Client: My target is a DUF2769 domain-containing protein from Methanocella, possibly just one domain of it: MATPQENDENYNACICNGCPSFPGNDKKLYCARGKSDKKIVMEGCICPAGCPVYAQHKLRDMYYCINGKAK

My starting binder is an antibody Fv: VH: QVQLQQSGPGLVKPSQTLSLTCGISGDSISSISNYWNWLRQSPSRGLEWLGRTLYFNEWLNDYAVSMKSRITINPDTSRNQFSLQLNSVTPEDTAVYYCARIDFKLGRDFLVAFDVWGRGTLVTVSS VL: QSVLTQPPSASGTPGQRVTISCSGSSSIIRSPYFNWYQQVPGKPPKLLIYYGKKRTSGVSDRFSGSKSGTSASLAISGLQSEDEADYYCEAFDPKEYTYVFGGGTKLTVL

The two are predicted to dock like this:
């Protein structure tokens, strides 16, 4: 499985900014760009269930906003 | 308003292939925000997700690990429908089968939940 | 064995408040989001609550959800006879790559 690239296609498809754990006014596409610089409150992770970038790249983990880039 | 209309036979013999179709009205099957799913429900196993198809640069099919060896879901863009094929059925595959949508960009909220369901199709596997 | 555990039944009298719990297995789901569905006999499930606490459009504010860690709760206040139904929680298991449903709770209004 491939690490997602930081490109416009993946950025536009990313749903992190609609995730219940999203801290507001932050970067997204954490699976490609690395963890958030903000404190994340774990309110649920929708990436495995609903993110097309996650699905296409066959990702397996959750909370990339806390844990950092997909490997 | 989006509606899902299921069709297919309600009786299938053991070892044969179960085939169902879900027609979509009020939305496009190729919409990037939509995941098109098959689920089933039986008294012994409850609600089970079987698999989905979605479009992102290509058609992406994902199946429950338990079903992977027997299941195929095919989108049909010309008819705006998607199908379920389940090979080598046994009586344990008897269930009410549902198609359902996830529309994760509906409104201001990203909604990763089954928000629209077909009416269900009872499929009995019996000789 | 469901990854999400619900009591098989619940009951209350009209006007009362009832809660239905859903507990995730400790082995597989880190702080799940939880969705809730109502299923009236003979009909497909209907989405009530998503992400633990948000109501879908058209759902009465008598329905509310909460969650903590690997557990969630659906509450129904002002219980009415039309609330008799089965209720299911749902979340995603990335290890098994599947949407997982609880076993369901049959609610009876006495």
């Amino acid at each position: 499985m491939a690490t997602p690239q930081e490109n416009d296609e993946n950025y536009n498809a990313c749903i992190c900014n609609g995730c219940p754990s999203f801290p507001g006014n932050d970067k997204k596409l954490y699976c490609a760009r690395g963890k958030s610089d903000k404190k994340i409150v774990m309110e649920g992770c929708i990436c495995p269930a609903g993110c097309p970038v996650y699905a296409q790249h066959k990702l397996r983990d959750m909370y990339y906003c806390i844990n950092g880039k997909a490997k | 308003q989006v509606q899902l209309q299921q069709s297919g036979p309600g009786l299938v013999k053991p070892s044969q292939t179960l085939s169902l179709t879900c027609g979509i009205s009020g939305d496009s099957i190729s919409s990037i925000s939509n995941y098109w799913n098959w689920l089933r429900q039986s008294p012994s196993r409850g609600l089970e997700w079987l698999g989905r198809t979605l479009y992102f640069n290509e058609w992406l099919n994902d199946y429950a690990v338990s079903m992977k060896s027997r299941i195929t879901i095919n989108p049909d863009t010309s008819r705006n429908q998607f199908s379920l094929q389940l090979n080598s059925v046994t009586p344990e595959d008897t269930a009410v089968y549902y198609c359902a949508r996830i529309d994760f960009k509906l409104g201001r909220d990203f909604l990763v939940a089954f928000d629209v369901w077909g009416r269900g199709t009872l499929v009995t596997v019996s000789s | 064995q469901s990854v999400l555990t619900q009591p098989p039944s619940a009951s209350g009298t009209p006007g009362q408040r009832v809660t239905i719990s859903c507990s995730g297995s400790s082995s597989i789901i880190r702080s799940p989001y939880f969705n809730w569905y109502q299923q009236v006999p003979g009909k497909p499930p209907k989405l009530l609550i998503y992400y633990g606490k948000k109501r879908t459009s058209g759902v009465s504010d008598r329905f509310s959800g909460s969650k903590s860690g690997t557990s969630a709760s659906l509450a129904i206040s002002g219980l009415q006879s039309e609330d008799e139904a089965d209720y299911y929680c749902e979340a995603f298991d990335p290890k098994e790559y599947t949407y997982v449903f609880g076993g369901g709770t049959k609610l009876t209004v006495l």

How does it sit?

Consultant: Every structure and outcome here is a model's prediction, plausible but untested by experiment. H: and L: mark the binder's heavy and light chains, numbered sequentially; unprefixed residues are the target's.

The loops surround the target's P48–Q56 stretch. H:Y35 hydrogen-bonds to the backbone of G50 and C51, and H:R52 and L:Y99 to that of A49. H:F56 lies against E9, A13, P52, V53 and Q56. CDR-H3 reaches I15 and I46, while the light chain covers P20, M42–I46 and M62.

Client: With H:F56L, L:S31L and L:Y51W, how would it fare?

Consultant: Likely far worse, with no reliable pose predicted. Leucine may underfill the broad helical surface under H:F56, and tryptophan may fit poorly where L:Y51 meets P20 and I46. L:S31 also loses its hydroxyl, which can bond to M42's backbone. The effects can't be separated.

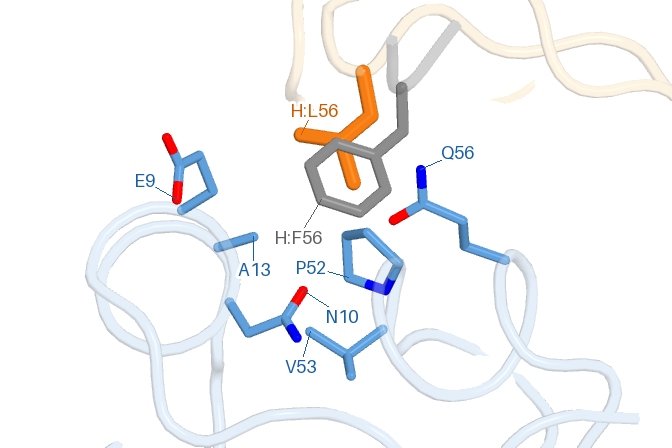
H:F56L near E9, A13, P52, V53 and Q56, with the old side chain gray, the new one orange and target residues blue. Here and below, any dashes link polar atoms that lie close in one sampled model; a bond that most other predictions lack is treated as absent in the text.

Client: Is L:Y33R with L:Y99R an improvement on the start?

Consultant: No, a large predicted step backward, and the model cannot place it confidently. L:Y33 covered C45, I46 and A49, and L:Y99 also lay on A49. Two positive charges probably suit that nonpolar patch badly.

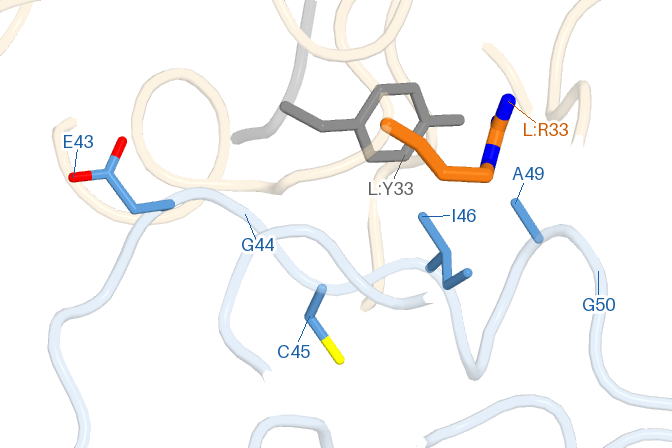
L:Y33R near C45, I46 and A49.

Client: True or false: H:Y35S with H:R52I changes binding very little.

Consultant: False; predicted binding deteriorates sharply, leaving no dependable pose. Serine is probably too short to reach the backbone of G50 and C51, and isoleucine's side chain cannot hydrogen-bond to A49.

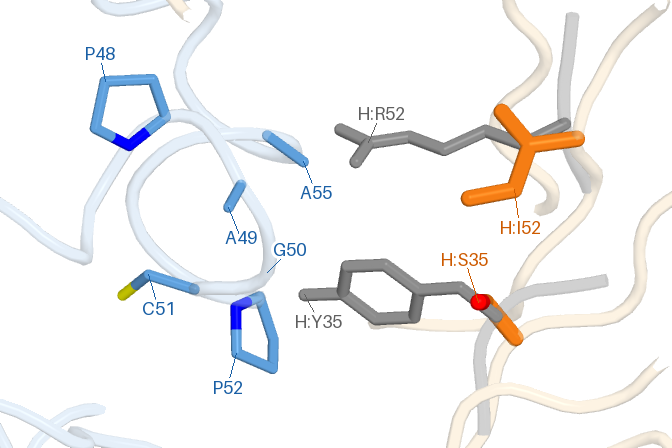
H:Y35S and H:R52I near A49, G50 and C51.

Client: Suppose I swap in H:L106P, L:S31L and L:P32G. Is that an upgrade?

Consultant: Yes, a predicted upgrade, and it becomes the running best. L:L31 leaves M42 to rest on M62, a good nonpolar partner, and forms a backbone hydrogen bond with C45. Glycine's flexibility next door may permit that shift. H:P106 only grazes N12, and H:I32 gains A13. The gain comes despite losing the H:N57 bond to E9 and the L:K67 salt bridge with E43.

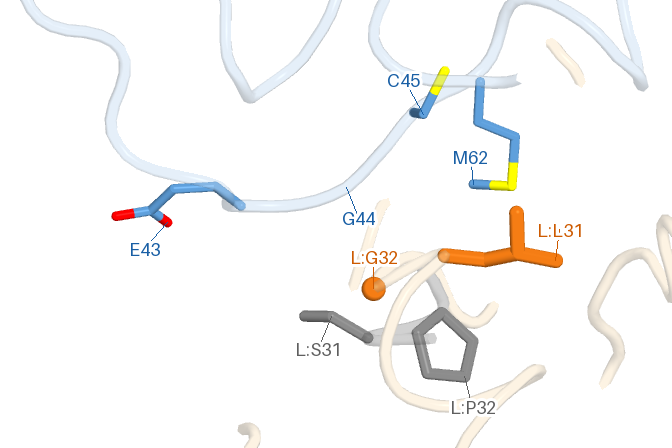
L:S31L and L:P32G near G44, C45 and M62.

Client: Which way does affinity move with H:L54H and L:Y33F?

Consultant: Predicted affinity stays put, so the running best stands. Histidine, like leucine, only brushes P52 and A55 from CDR-H2. L:F33 still covers I46 and A49, suggesting the hydroxyl is dispensable.

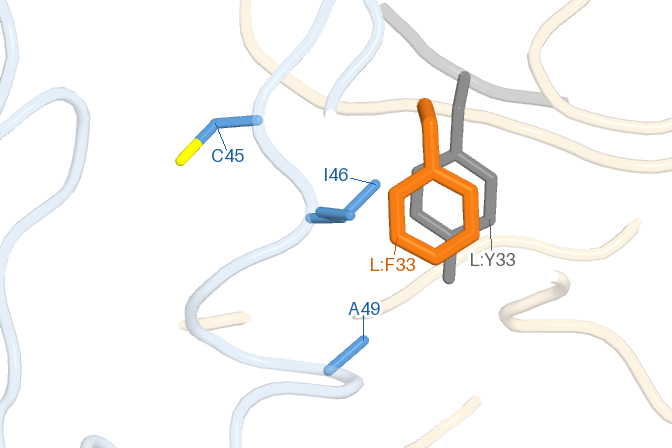
L:Y33F near C45, I46 and A49.

Client: How would H:L54F, H:F104P and L:Y33F change engagement?

Consultant: They strengthen predicted engagement, and all three carry forward. The larger H:F54 now rests on A55, while L:L31 adds C45 and P48 and L:F33 keeps its partners. H:P104 gives up the old ring's packing on I15 and P52, but may stiffen CDR-H3. No single change can claim the credit.

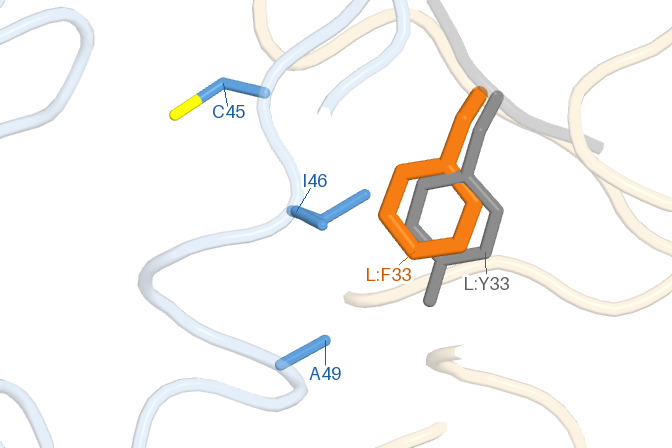
L:Y33F beside C45, I46 and A49.

Client: How would H:Y35F, L:Y51L and L:Y97S fare against the running best?

Consultant: Likely worse. Without its hydroxyl, H:F35 cannot bond to G50's backbone, and the H:R52 bond to A49 also goes. The smaller L:L51 keeps P20 but loses I46, and L:S97 in CDR-L3 loses the ring's contact with Y54. Any of these could contribute.

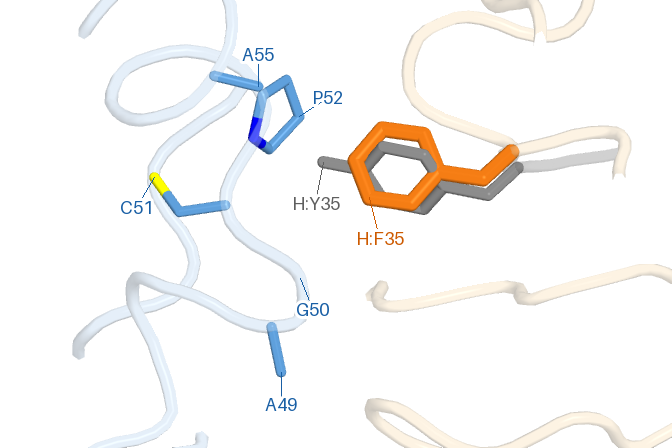
H:Y35F near A49, G50 and C51.

Client: Is the H:L111A, L:L31Q and L:F33H variant an improvement?

Consultant: No, it's predicted to be on par, so I leave it. L:Q31 retains only M62 and L:H33 only A49, while H:111 makes no lasting contact either way. H:P106 gains I15, N17 and G18, perhaps offsetting those losses.

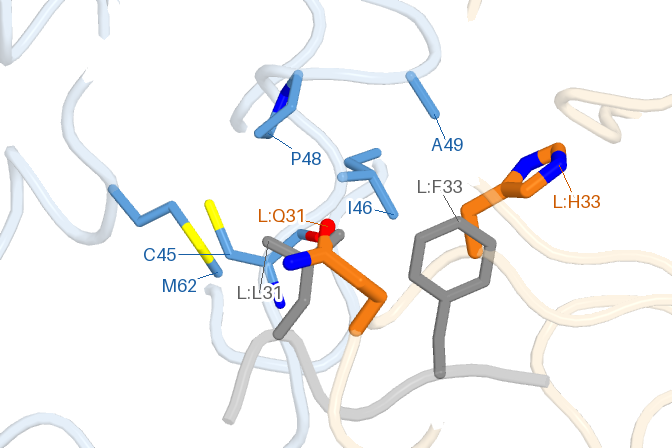
L:L31Q and L:F33H near C45, I46, P48, A49 and M62.

Client: True or false: H:N57Q, H:P106A and L:Y99K change binding very little.

Consultant: False; modelled binding deteriorates. H:Q57 keeps the bond to Q56, and neither residue at H:106 touches the target steadily. I suspect L:K99, which loses the tyrosine's packing and backbone bond at A49. L:L31 also comes off C45, P48 and M62.

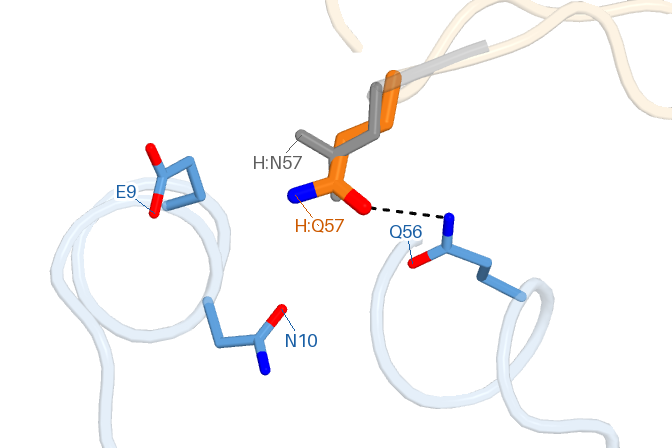
H:N57Q near E9, N10 and Q56.

Client: Would L:L31K with L:Y99F be an upgrade?

Consultant: No, more of a wash in the predictions, so neither is kept. L:K31 shifts onto M42 but preserves the bonds to C45 and Y63, which use its backbone. L:F99 loses the hydrogen bond yet still covers A49. The ring seems to matter more than the hydroxyl.

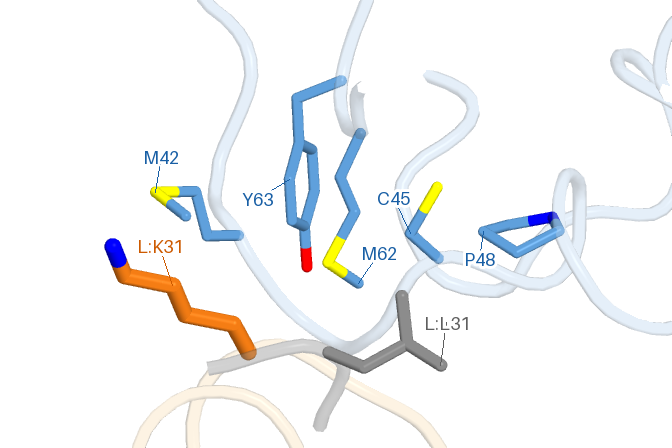
L:L31K near M42, C45, M62 and Y63.

Client: Where does affinity go with H:N57S, H:E58D and L:F33L?

Consultant: Nowhere much, by prediction; the running best stays. Both shortened CDR-H2 side chains lose their bonds to Q56, though H:S57 finds E9. L:L33 keeps I46 but not A49. These polar contacts look replaceable, and L:33 appears to manage without a ring.

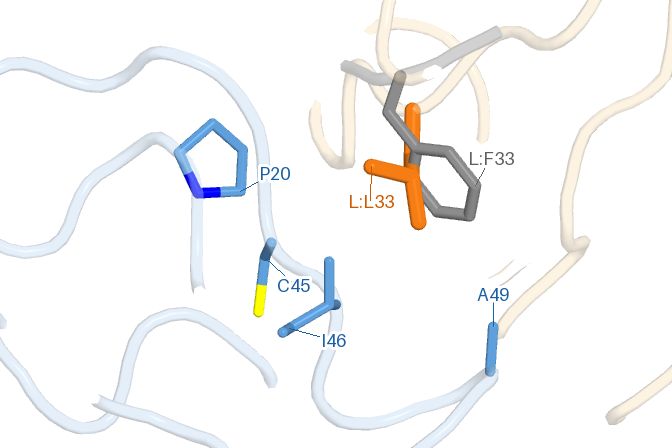
L:F33L near C45, I46 and A49.

Client: How would H:F110N and H:L111R affect engagement?

Consultant: Predicted engagement strengthens, making this the running best. Neither CDR-H3 position holds a steady target contact before or after, so direct contacts don't explain it. Polar side chains may suit the loop's shape or exposure better. Elsewhere, H:P104 gains I15, L:P94 gains P48, and L:L31 trades packing on C45 and P48 for Y63.

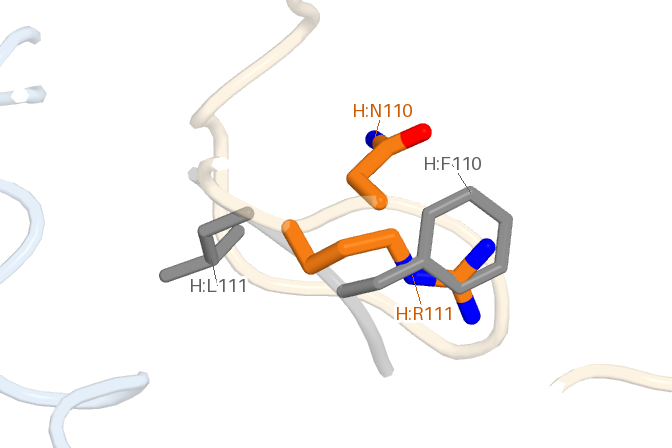
H:F110N and H:L111R, with no target residue close enough to draw.

Client: Were it to carry L:S27R and L:F33Y, how would it fare?

Consultant: Likely on par, so neither is adopted. L:R27 loses only a glancing touch on M62. L:Y33 covers I46 and A49 just as phenylalanine does, again suggesting the hydroxyl adds little.

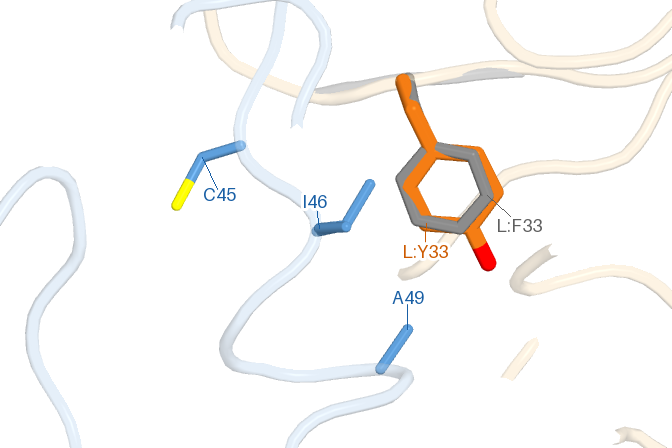
L:F33Y near C45, I46 and A49.

Client: Do H:P104V, H:K105L and L:Y51W improve on the running best?

Consultant: No, they are a predicted step backward. H:V104 keeps G50 but loses I15, and H:L105 loses the lysine's faint touch there. L:W51 lies on G18, C19 and P20, abandoning I46. Tyrosine may be the better shape for spanning P20 and I46, though losing the proline could matter too.

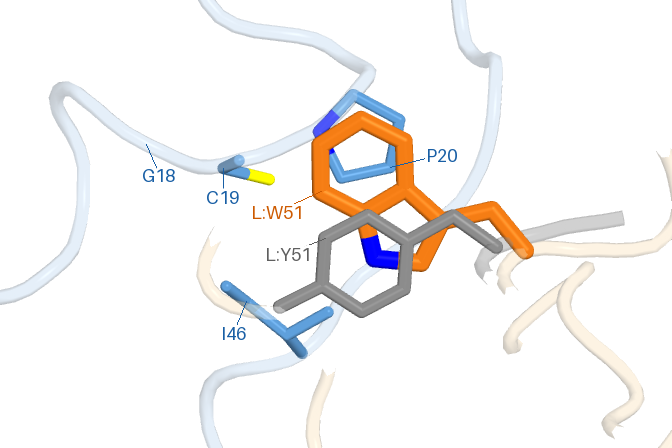
L:Y51W near G18, C19, P20 and I46.

Client: True or false: H:V112F, L:G32F and L:Y99V make little difference.

Consultant: False; predicted binding falls steeply. H:V112 fitted against I46, A49 and G50, whereas phenylalanine meets I15 and I46. L:V99 no longer reaches A49, and L:F32 loses glycine's light contacts along E43–C45. Added bulk and a lost ring probably spoil the close fit around A49.

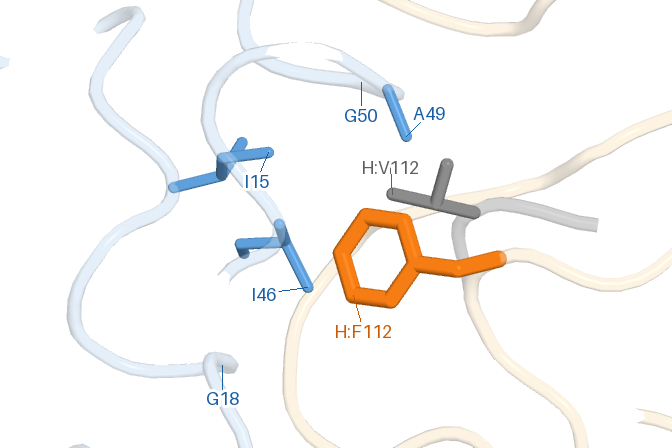
H:V112F near I15, I46, A49 and G50.

Client: Suppose I try H:F56G, L:G32L and L:F92Q. An upgrade?

Consultant: No, a large predicted downgrade. Glycine forfeits all of H:F56's packing across the two helices, my main suspect. L:Q92 also keeps A49 but loses P48, and L:L32 finds M62 but may constrain a loop that prefers glycine.

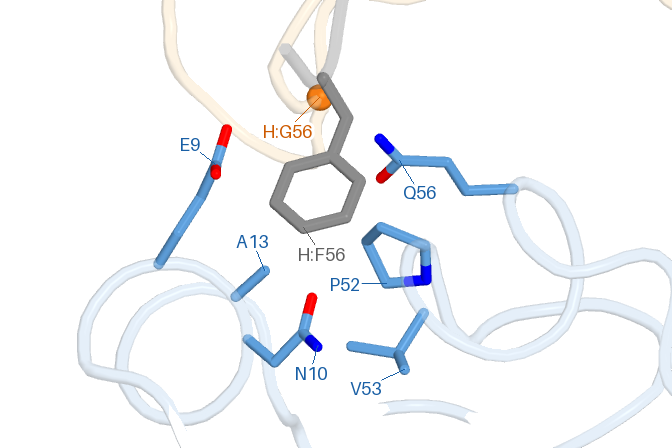
H:F56G near E9, N10, A13, P52, V53 and Q56.

Client: Which way does affinity move with H:Y35R, L:S27T and L:Y51L?

Consultant: Downward, in the model. H:R35 still bonds to G50's backbone but packs on P52 instead of G50, so that bond alone may not suffice. L:L51 loses P20 and only grazes I46. L:T27 brushes M62 as serine did.

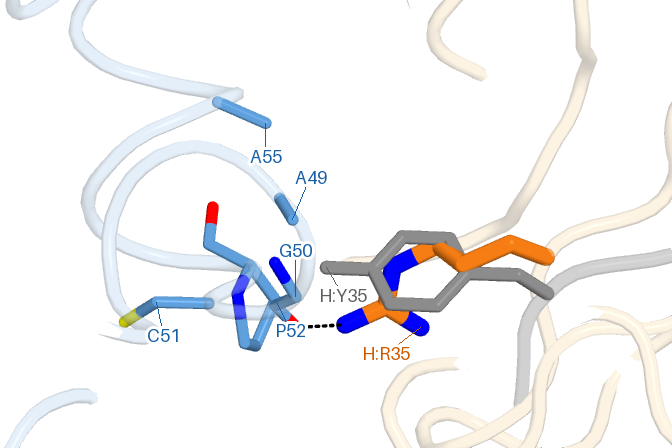
H:Y35R near G50, C51 and P52.

Client: Which design comes out best overall?

Consultant: The one combining H:L54F, H:F104P, H:L106P, H:F110N, H:L111R, L:S31L, L:P32G and L:Y33F. It is predicted to bind far better than the start, with a confidently modelled interface: VH: QVQLQQSGPGLVKPSQTLSLTCGISGDSISSISNYWNWLRQSPSRGLEWLGRTFYFNEWLNDYAVSMKSRITINPDTSRNQFSLQLNSVTPEDTAVYYCARIDPKPGRDNRVAFDVWGRGTLVTVSS VL: QSVLTQPPSASGTPGQRVTISCSGSSSIIRLGFFNWYQQVPGKPPKLLIYYGKKRTSGVSDRFSGSKSGTSASLAISGLQSEDEADYYCEAFDPKEYTYVFGGGTKLTVL

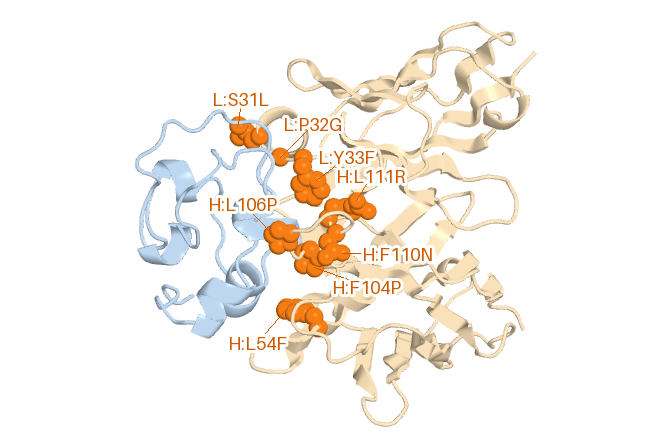
The whole final complex, with the target pale blue, the binder pale orange and changed side chains as orange spheres.

Client: What does this target want from a binder?

Consultant: Since the changes came in groups, each preference is an inference. The predictions favor a snug, mostly nonpolar fit around I46–G50: valine at H:112, rings at L:92 and L:99, and H:Y35 and H:R52 bonding to the target's backbone. They favor phenylalanine at H:56 across the helices and tyrosine at L:51 spanning P20 and I46.

The improved designs also bring H:F54 onto A55, CDR-H3 prolines beside I15, glycine at L:32 and polar residues at H:110 and H:111. L:31, H:57 and H:58 are more forgiving, and L:33 accepts several uncharged side chains.

The predictions discourage positive charge at L:33 or L:99, bulk at H:112 or L:32, shrinking H:F56, and replacing H:Y35 or L:Y51.